# Shaping a minibinder against a glycine cleavage H protein

A phenylalanine sat on a strand of the target, its aromatic ring offering a nonpolar surface among acidic neighbours. The target was the lipoyl-binding domain of the glycine cleavage system H protein from Clavibacter sepedonicus, and the binder was a 94-residue minibinder. Every structure and every effect on binding described here came from computation, not experiment.

Target sequence: VATVGITSYAADKLGDVVFVELPAVGDELAGGSVVGEIESTKSVGELFAPIDGTVTEVNDDVVASPDLVNSDPFGAGWLVKVR

Starting binder sequence: SKEFKSLSKEEQRKLIISMFKEQKKDLKILLKLSDDEELRGAIKRKIKKLEKGIKKLKKIPAKDLEKEFKIAKNLQKLIPVWKEKIIEEKLRNQ

In silico complex, binder last:
């Protein structure tokens, strides 16, 4: 199981994150395909799957509070878990 | 929000659907105005997801309505951000 998030570098490039959309639990991901969205003040952002796998968890807190991506990218700002 | 929670479940569903419908209208206007292909693509994707979300809201369980309200609230914040990007496009093109 891999926990997917963004690096602090990617978070800085995005600017203030205002909208996050994630795949559903059970979705099959193909590495490199678009699986969601992160929209910010600096960029229009697509979320790409880093690997093949099945989504086992999604972070509803980040969908509800997108600023967690900026404030805590390595902790509460995680996005999905993939097997 | 406390005001949202004070509504009946049927009123909550109706409010969120109304918010999504208004947001779809706003996004269609922004799509007509934007010349930036990346932004246009994002707006189109959001419109399609709102259409699916409206259909989904008619049948999702009442327990999930608060999550959908938060999504509607976040989209409400996104629209002014995209509007400002379009205004900046227009000013650059003068």
């Amino acid at each position: 199981v891999a926990t997917v998030g963004i690096t602090s570098y990617a978070a800085d490039k995005l600017g203030d994150v205002v909208f996050v959309e994630l795949p559903a639990v059970g979705d099959e991901l193909a590495g490199g395909s678009v699986v969601g969205e992160i929209e910010s003040t600096k960029s229009v952002g697509e979320l790409f799957a880093p690997i093949d796998g099945t989504v086992t968890e999604v972070n509803d807190d980040v969908v509800a509070s997108p600023d967690l991506v900026n404030s805590d990218p390595f902790g509460a700002g995680w996005l999905v878990k993939v097997r | 929000s406390k005001e949202f929670k004070s509504l009946s479940k049927e009123e909550q569903r109706k409010l969120i659907i109304s918010m999504f419908k208004e947001q779809k209208k706003d996004l269609k206007i922004l799509l007509k105005l934007s010349d930036d292909e990346e932004l246009r693509g994002a707006i189109k994707r959001k419109i399609k997801k709102l259409e699916k979300g409206i259909k989904k809201l008619k049948k999702i369980p009442a327990k999930d309505l608060e999550k959908e309200f938060k999504i509607a609230k976040n989209l409400q914040k996104l629209i002014p951000v995209w509007k400002e990007k379009i205004i900046e496009e227009k000013l650059r093109n003068q």

That phenylalanine was target F19, and two binder helices met over it. Helix 3 brought positive side chains to target E21, E37 and E46. Helix 4 ran from target D60, V63 and A64, across F19, to the loop containing target T41.

## 1. L39->W

One would expect the L39->W variant to bind the target more weakly than the starting design. Binder L39, on helix 3, had rested against target V44. With tryptophan there, the complex could not be modelled reliably, so there were no new contacts to inspect. The large indole ring may have been a poor fit for a space that held leucine. The starting design was kept.

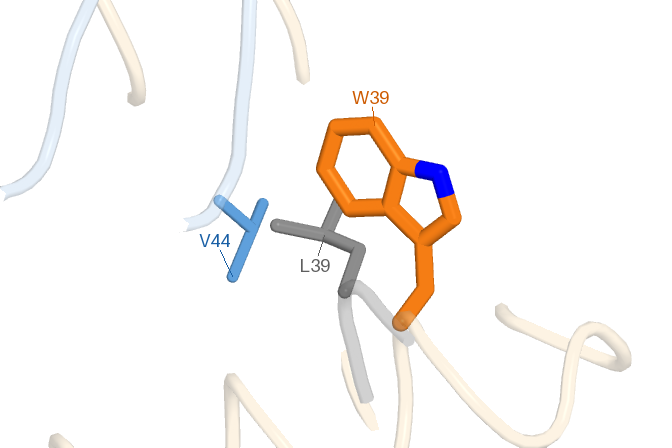
L39->W near target V44, laid onto the earlier pose, with the old side chain gray, the new one orange and target residues blue. Here and below, any dashes link polar atoms that lie close in one sampled model; only those that persist from model to model count as bonds in the text.

## 2. K85->M

With K85->M, predicted binding improved. Binder K85, on helix 4, had made a hydrogen bond to the backbone of target T41. Methionine gave up that bond and instead lay against target T41, K42 and S43. A flexible, uncharged chain covering the loop was plausibly worth more than a hydrogen bond that water could also supply.

Other contacts shifted too. Binder A42 and W82 reached target V44, binder K46 formed a salt bridge with target E39, and binder E38 lost touch with V44. This variant became the best design so far.

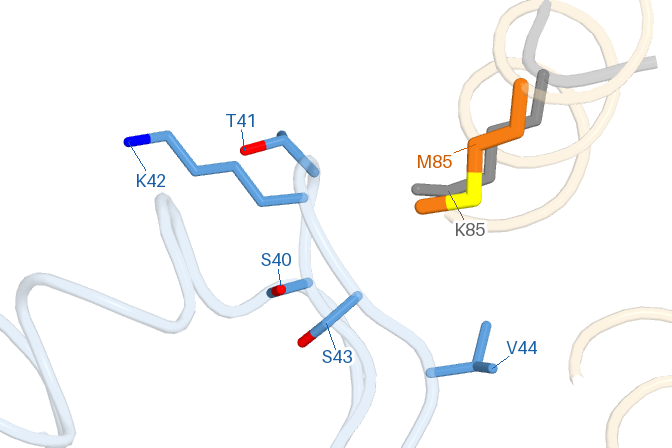
K85->M beside target residues S40 through V44.

## 3. K49->Y and M85->Y

The computed verdict on K49->Y with M85->Y was that the pair strongly destabilized binding. Binder K49, on helix 3, had formed a salt bridge with target E21, while binder M85 had covered the target's T41 loop. Tyrosine removed the charge at one site and put a rigid ring at the other. No dependable pose emerged, and this variant alone could not divide the blame. Neither mutation was kept.

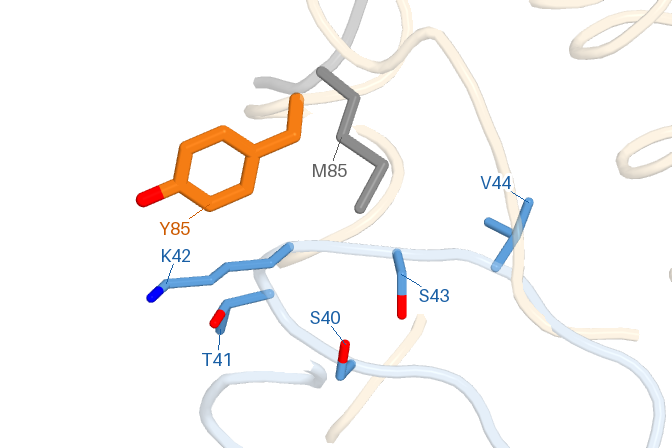
M85->Y from the double variant, laid onto the earlier pose beside target S40 through V44.

## 4. L39->Y

The L39->Y variant was predicted to lose much of its affinity for the target. In the best design so far, binder L39 only grazed target V44, yet tyrosine left the binder without a convincing placement. Losing so slight a contact hardly explained the result. Since tryptophan had also fared poorly, aromatic bulk here may have disturbed how helix 3 sat. Leucine stayed.

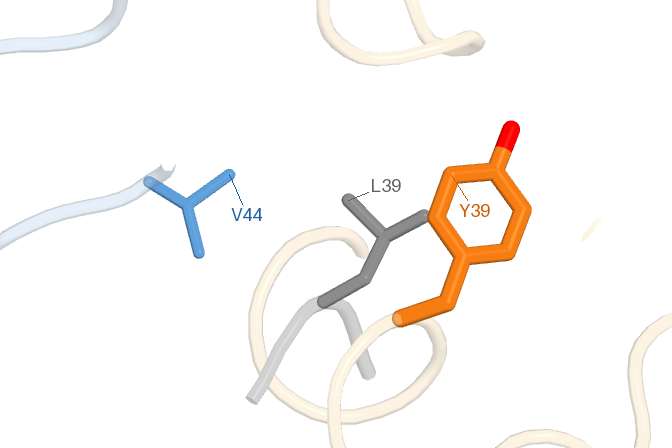
L39->Y near target V44, overlaid on the earlier pose.

## 5. M85->Y

Modelled with the target, the M85->Y variant seemed a far weaker binder than the best design so far. Methionine had fitted along target T41, K42 and S43, whereas tyrosine gave no trustworthy complex. Its ring perhaps could not follow the loop as a flexible chain did. This mutation was enough to account for the loss in variant 3, leaving the effect of K49->Y unknown. M85 was retained.

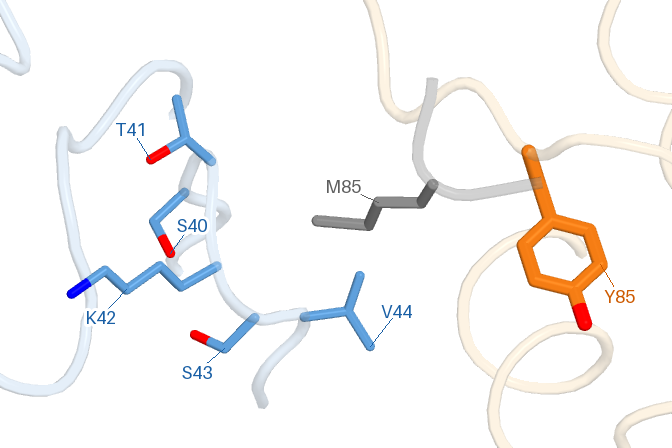
M85->Y alone, laid onto the earlier pose beside target S40 through V44.

## 6. K77->Y

One would expect the K77->Y variant to bind far more weakly than the best design so far. Binder K77, on helix 4, had merely brushed target V18, and the tyrosine variant's position on the target was uncertain. The contacts did not explain so large a loss, a reminder that a peripheral residue is not necessarily free to change. The mutation was dropped.

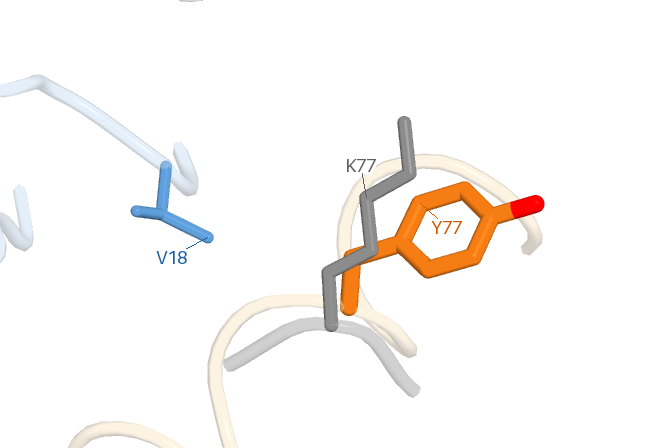
K77->Y near target V18, superimposed on the earlier pose.

## 7. A42->S

With A42->S, modelled binding weakened. Binder A42, on helix 3, had touched target V44. Serine kept that contact, and binder E38 even regained its own contact with V44. The likely cost was chemical: a hydroxyl pressed against valine loses access to water and gets no hydrogen bond from that side chain in return. Alanine stayed.

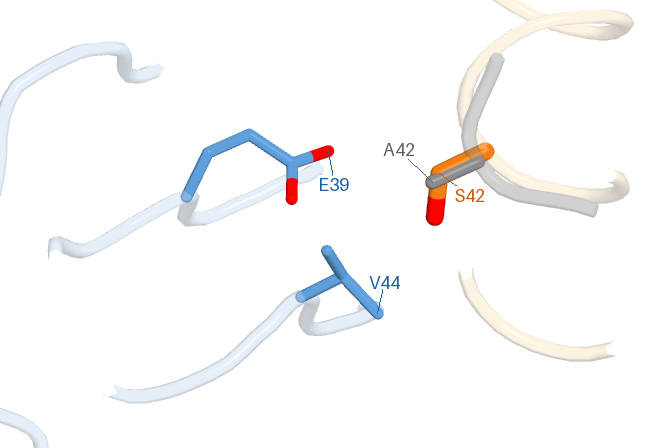
A42->S beside target E39 and V44.

## 8. L78->D

For L78->D, the predicted verdict was a severe destabilization of binding. Binder L78, on helix 4, had nestled against target V18, F19 and E39 in the middle of the site. The aspartate variant had no reliable pose, but chemistry suggested two penalties. It removed nonpolar cover from V18 and F19, and it would have brought a negative charge close to E39. Leucine was kept.

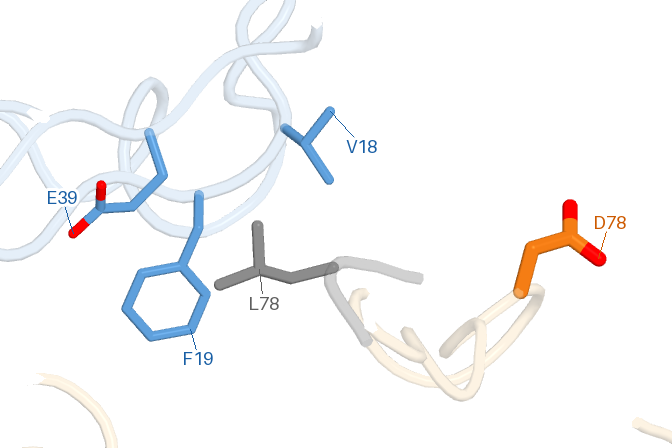
L78->D among target V18, F19 and E39, laid onto the earlier pose.

## 9. N74->W

The N74->W variant was expected to lose a great deal of affinity. Binder N74, on helix 4, had touched target F19 and P66 while hydrogen bonding to the backbone of target V63 and A64. With tryptophan, the binder could not be placed with confidence. Backbone hydrogen bonds demand precise distances and angles, which the compact amide probably met and a bulky indole could not. Asparagine remained.

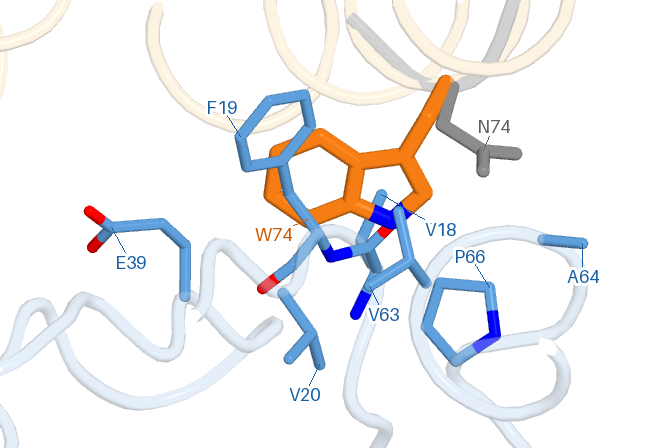
N74->W overlaid on the earlier pose, with target residues including F19, V63, A64 and P66.

## 10. K70->M and L75->M

In the modelled complex, the variant carrying K70->M and L75->M appeared to be a stronger binder. Both helix 4 positions kept their partners, binder M70 against target A64 and binder M75 against target F19. Binder K46 also gained packing against target E39. Methionine may have conformed better to these nonpolar surfaces, although neither mutation could be credited separately. Both entered the best design so far.

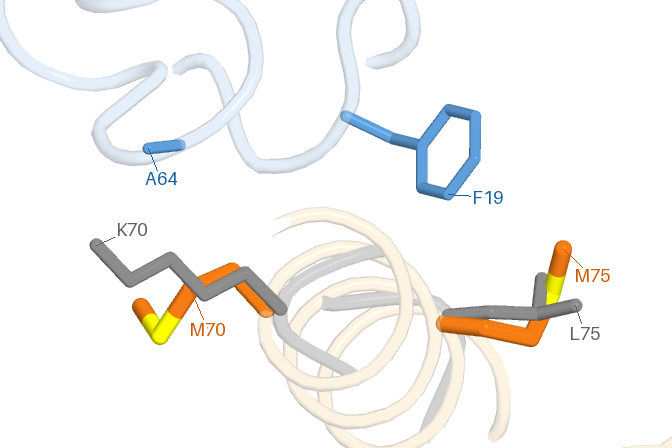
K70->M and L75->M with target A64 and F19.

## 11. K46->E and M85->Y

One would expect the variant with K46->E and M85->Y to bind much more weakly than the best design so far. Binder K46, on helix 3, had lain against target F19 and E39 and formed salt bridges with target E37 and E39. No credible pose was found for the variant. Glutamate would plausibly be repelled by those acids, but M85->Y had already caused a large predicted loss alone, so the cost of reversing the charge remained unknown. Both were discarded.

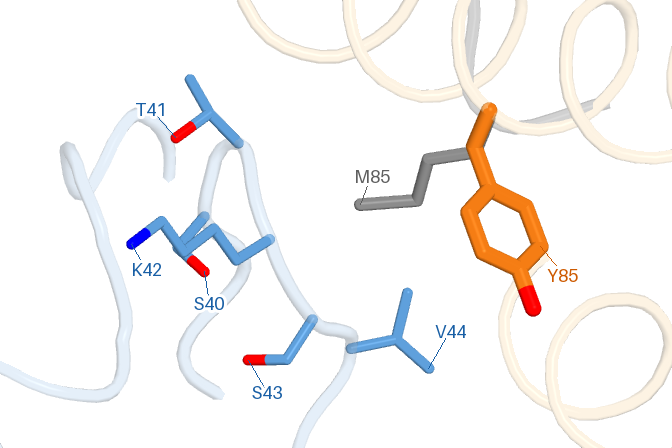
M85->Y from this double variant, superimposed on the earlier pose near target S40 through V44.

## 12. K49->F

With K49->F, computed binding improved. Binder K49 had both touched target E21 and formed a salt bridge with it. Phenylalanine lost the charge pairing, stayed against E21 and also reached target F19. Exposed salt bridges often contribute little because water competes for both partners, so covering more of the aromatic ring was probably a favorable exchange. F49 was carried forward.

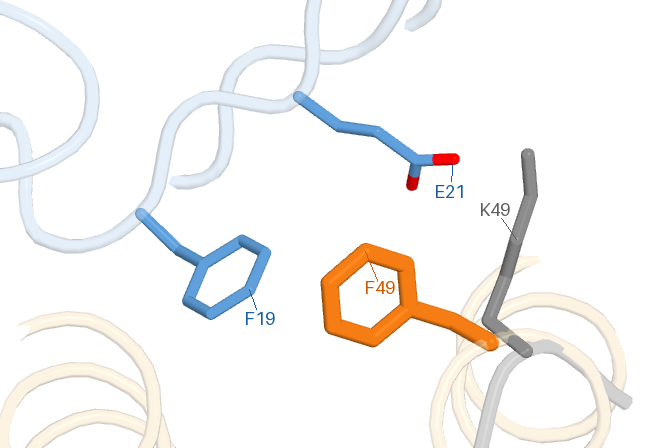
K49->F beside target F19 and E21.

## 13. I71->V

The verdict on I71->V was roughly neutral for predicted binding. Binder I71, on helix 4, had contacted target F19 and V63. Valine, one carbon smaller, kept F19 but no longer reached V63. This suggested that the V63 contact contributed little from this position. The best design so far retained isoleucine.

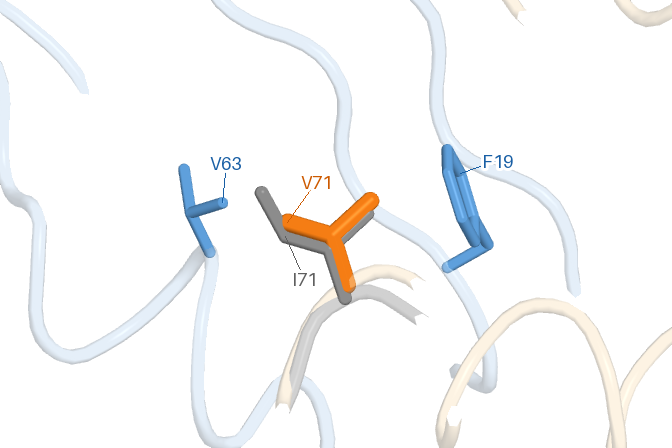
I71->V with target F19 and V63.

## 14. K67->L

The K67->L variant was predicted to gain affinity for the target. Binder K67, on helix 4, had leaned on target D60 and formed a salt bridge with it. Leucine still touched D60 and added target V63 and A64. As at binder position 49, broader nonpolar contact apparently outweighed a charge pair. L67 joined the best design so far.

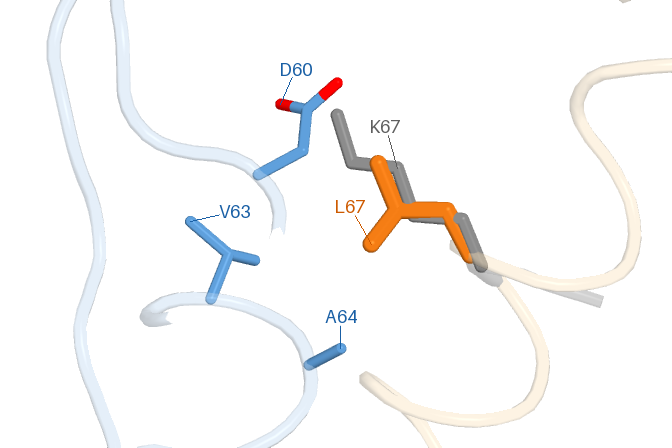
K67->L beside target D60, V63 and A64.

## 15. M70->R and V81->I

Modelled on the target, the variant with M70->R and V81->I seemed about as good a binder as the best design so far. Binder R70 kept methionine's contact with target A64 and added a hydrogen bond to its backbone. Further along helix 4, binder I81 kept valine's contact with target T41 and also reached target V18. The added contacts brought no clear benefit, whether because each mattered little or because the mutations offset one another. Neither was adopted.

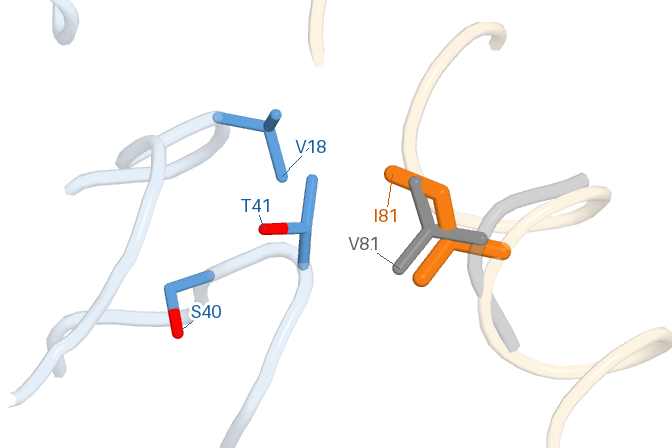
V81->I near target V18, S40 and T41.

## 16. E38->F and L67->K

One would expect the variant with E38->F and L67->K to bind more weakly than the best design so far. Binder E38, on helix 3, had by then settled back against target V44, which phenylalanine only skimmed. Binder K67 restored the salt bridge with target D60 but surrendered target V63 and A64. Undoing the mutation of variant 14 probably contributed to the loss, while the effect of E38->F was not isolated. Neither was kept.

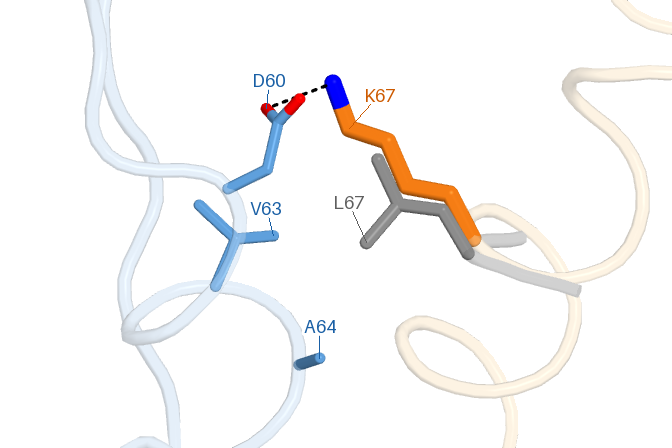
L67->K beside target D60, V63 and A64.

## The final design and what this target wants

The best design overall was variant 14, which carried K49->F, K67->L, K70->M, L75->M and K85->M. Its predicted binding was far better than that of the starting design, and its interface was modelled with confidence.

Final binder sequence: SKEFKSLSKEEQRKLIISMFKEQKKDLKILLKLSDDEELRGAIKRKIKFLEKGIKKLKKIPAKDLELEFMIAKNMQKLIPVWKEMIIEEKLRNQ

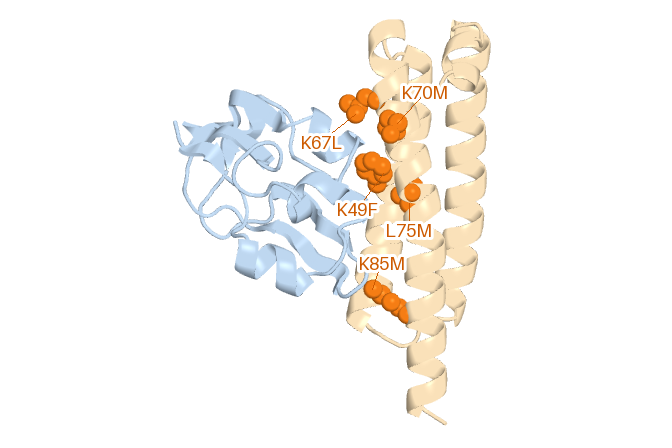
The whole final complex, with the target pale blue, the binder pale orange and side chains that differ from the start as orange spheres.

The predictions favored a largely nonpolar enclosure for target F19, supplied by binder F49, I71, M75 and L78, with valine tolerated at 71. Beside it, they favored keeping the small amide of binder N74, bonded to the backbone of target V63 and A64. Leucine at binder position 67 covered those same two residues. At the other end of the site, the preferences were flexible methionine at binder position 85, finally resting on target S43 and V44, and alanine at binder position 42, which shared V44 with binder W82.

The favored design also kept binder R45 and K46 paired with the target's acidic cluster of E21, E37, E39 and E46, although neither was mutated alone. At binder positions 49 and 67, by contrast, the predictions preferred hydrophobic packing to salt bridges.

They argued against the bulky aromatics tried at binder positions 39, 74, 77 and 85, an acid at 78 and a hydroxyl at 42. The one added ring that they clearly favored was binder F49, which lay against target F19.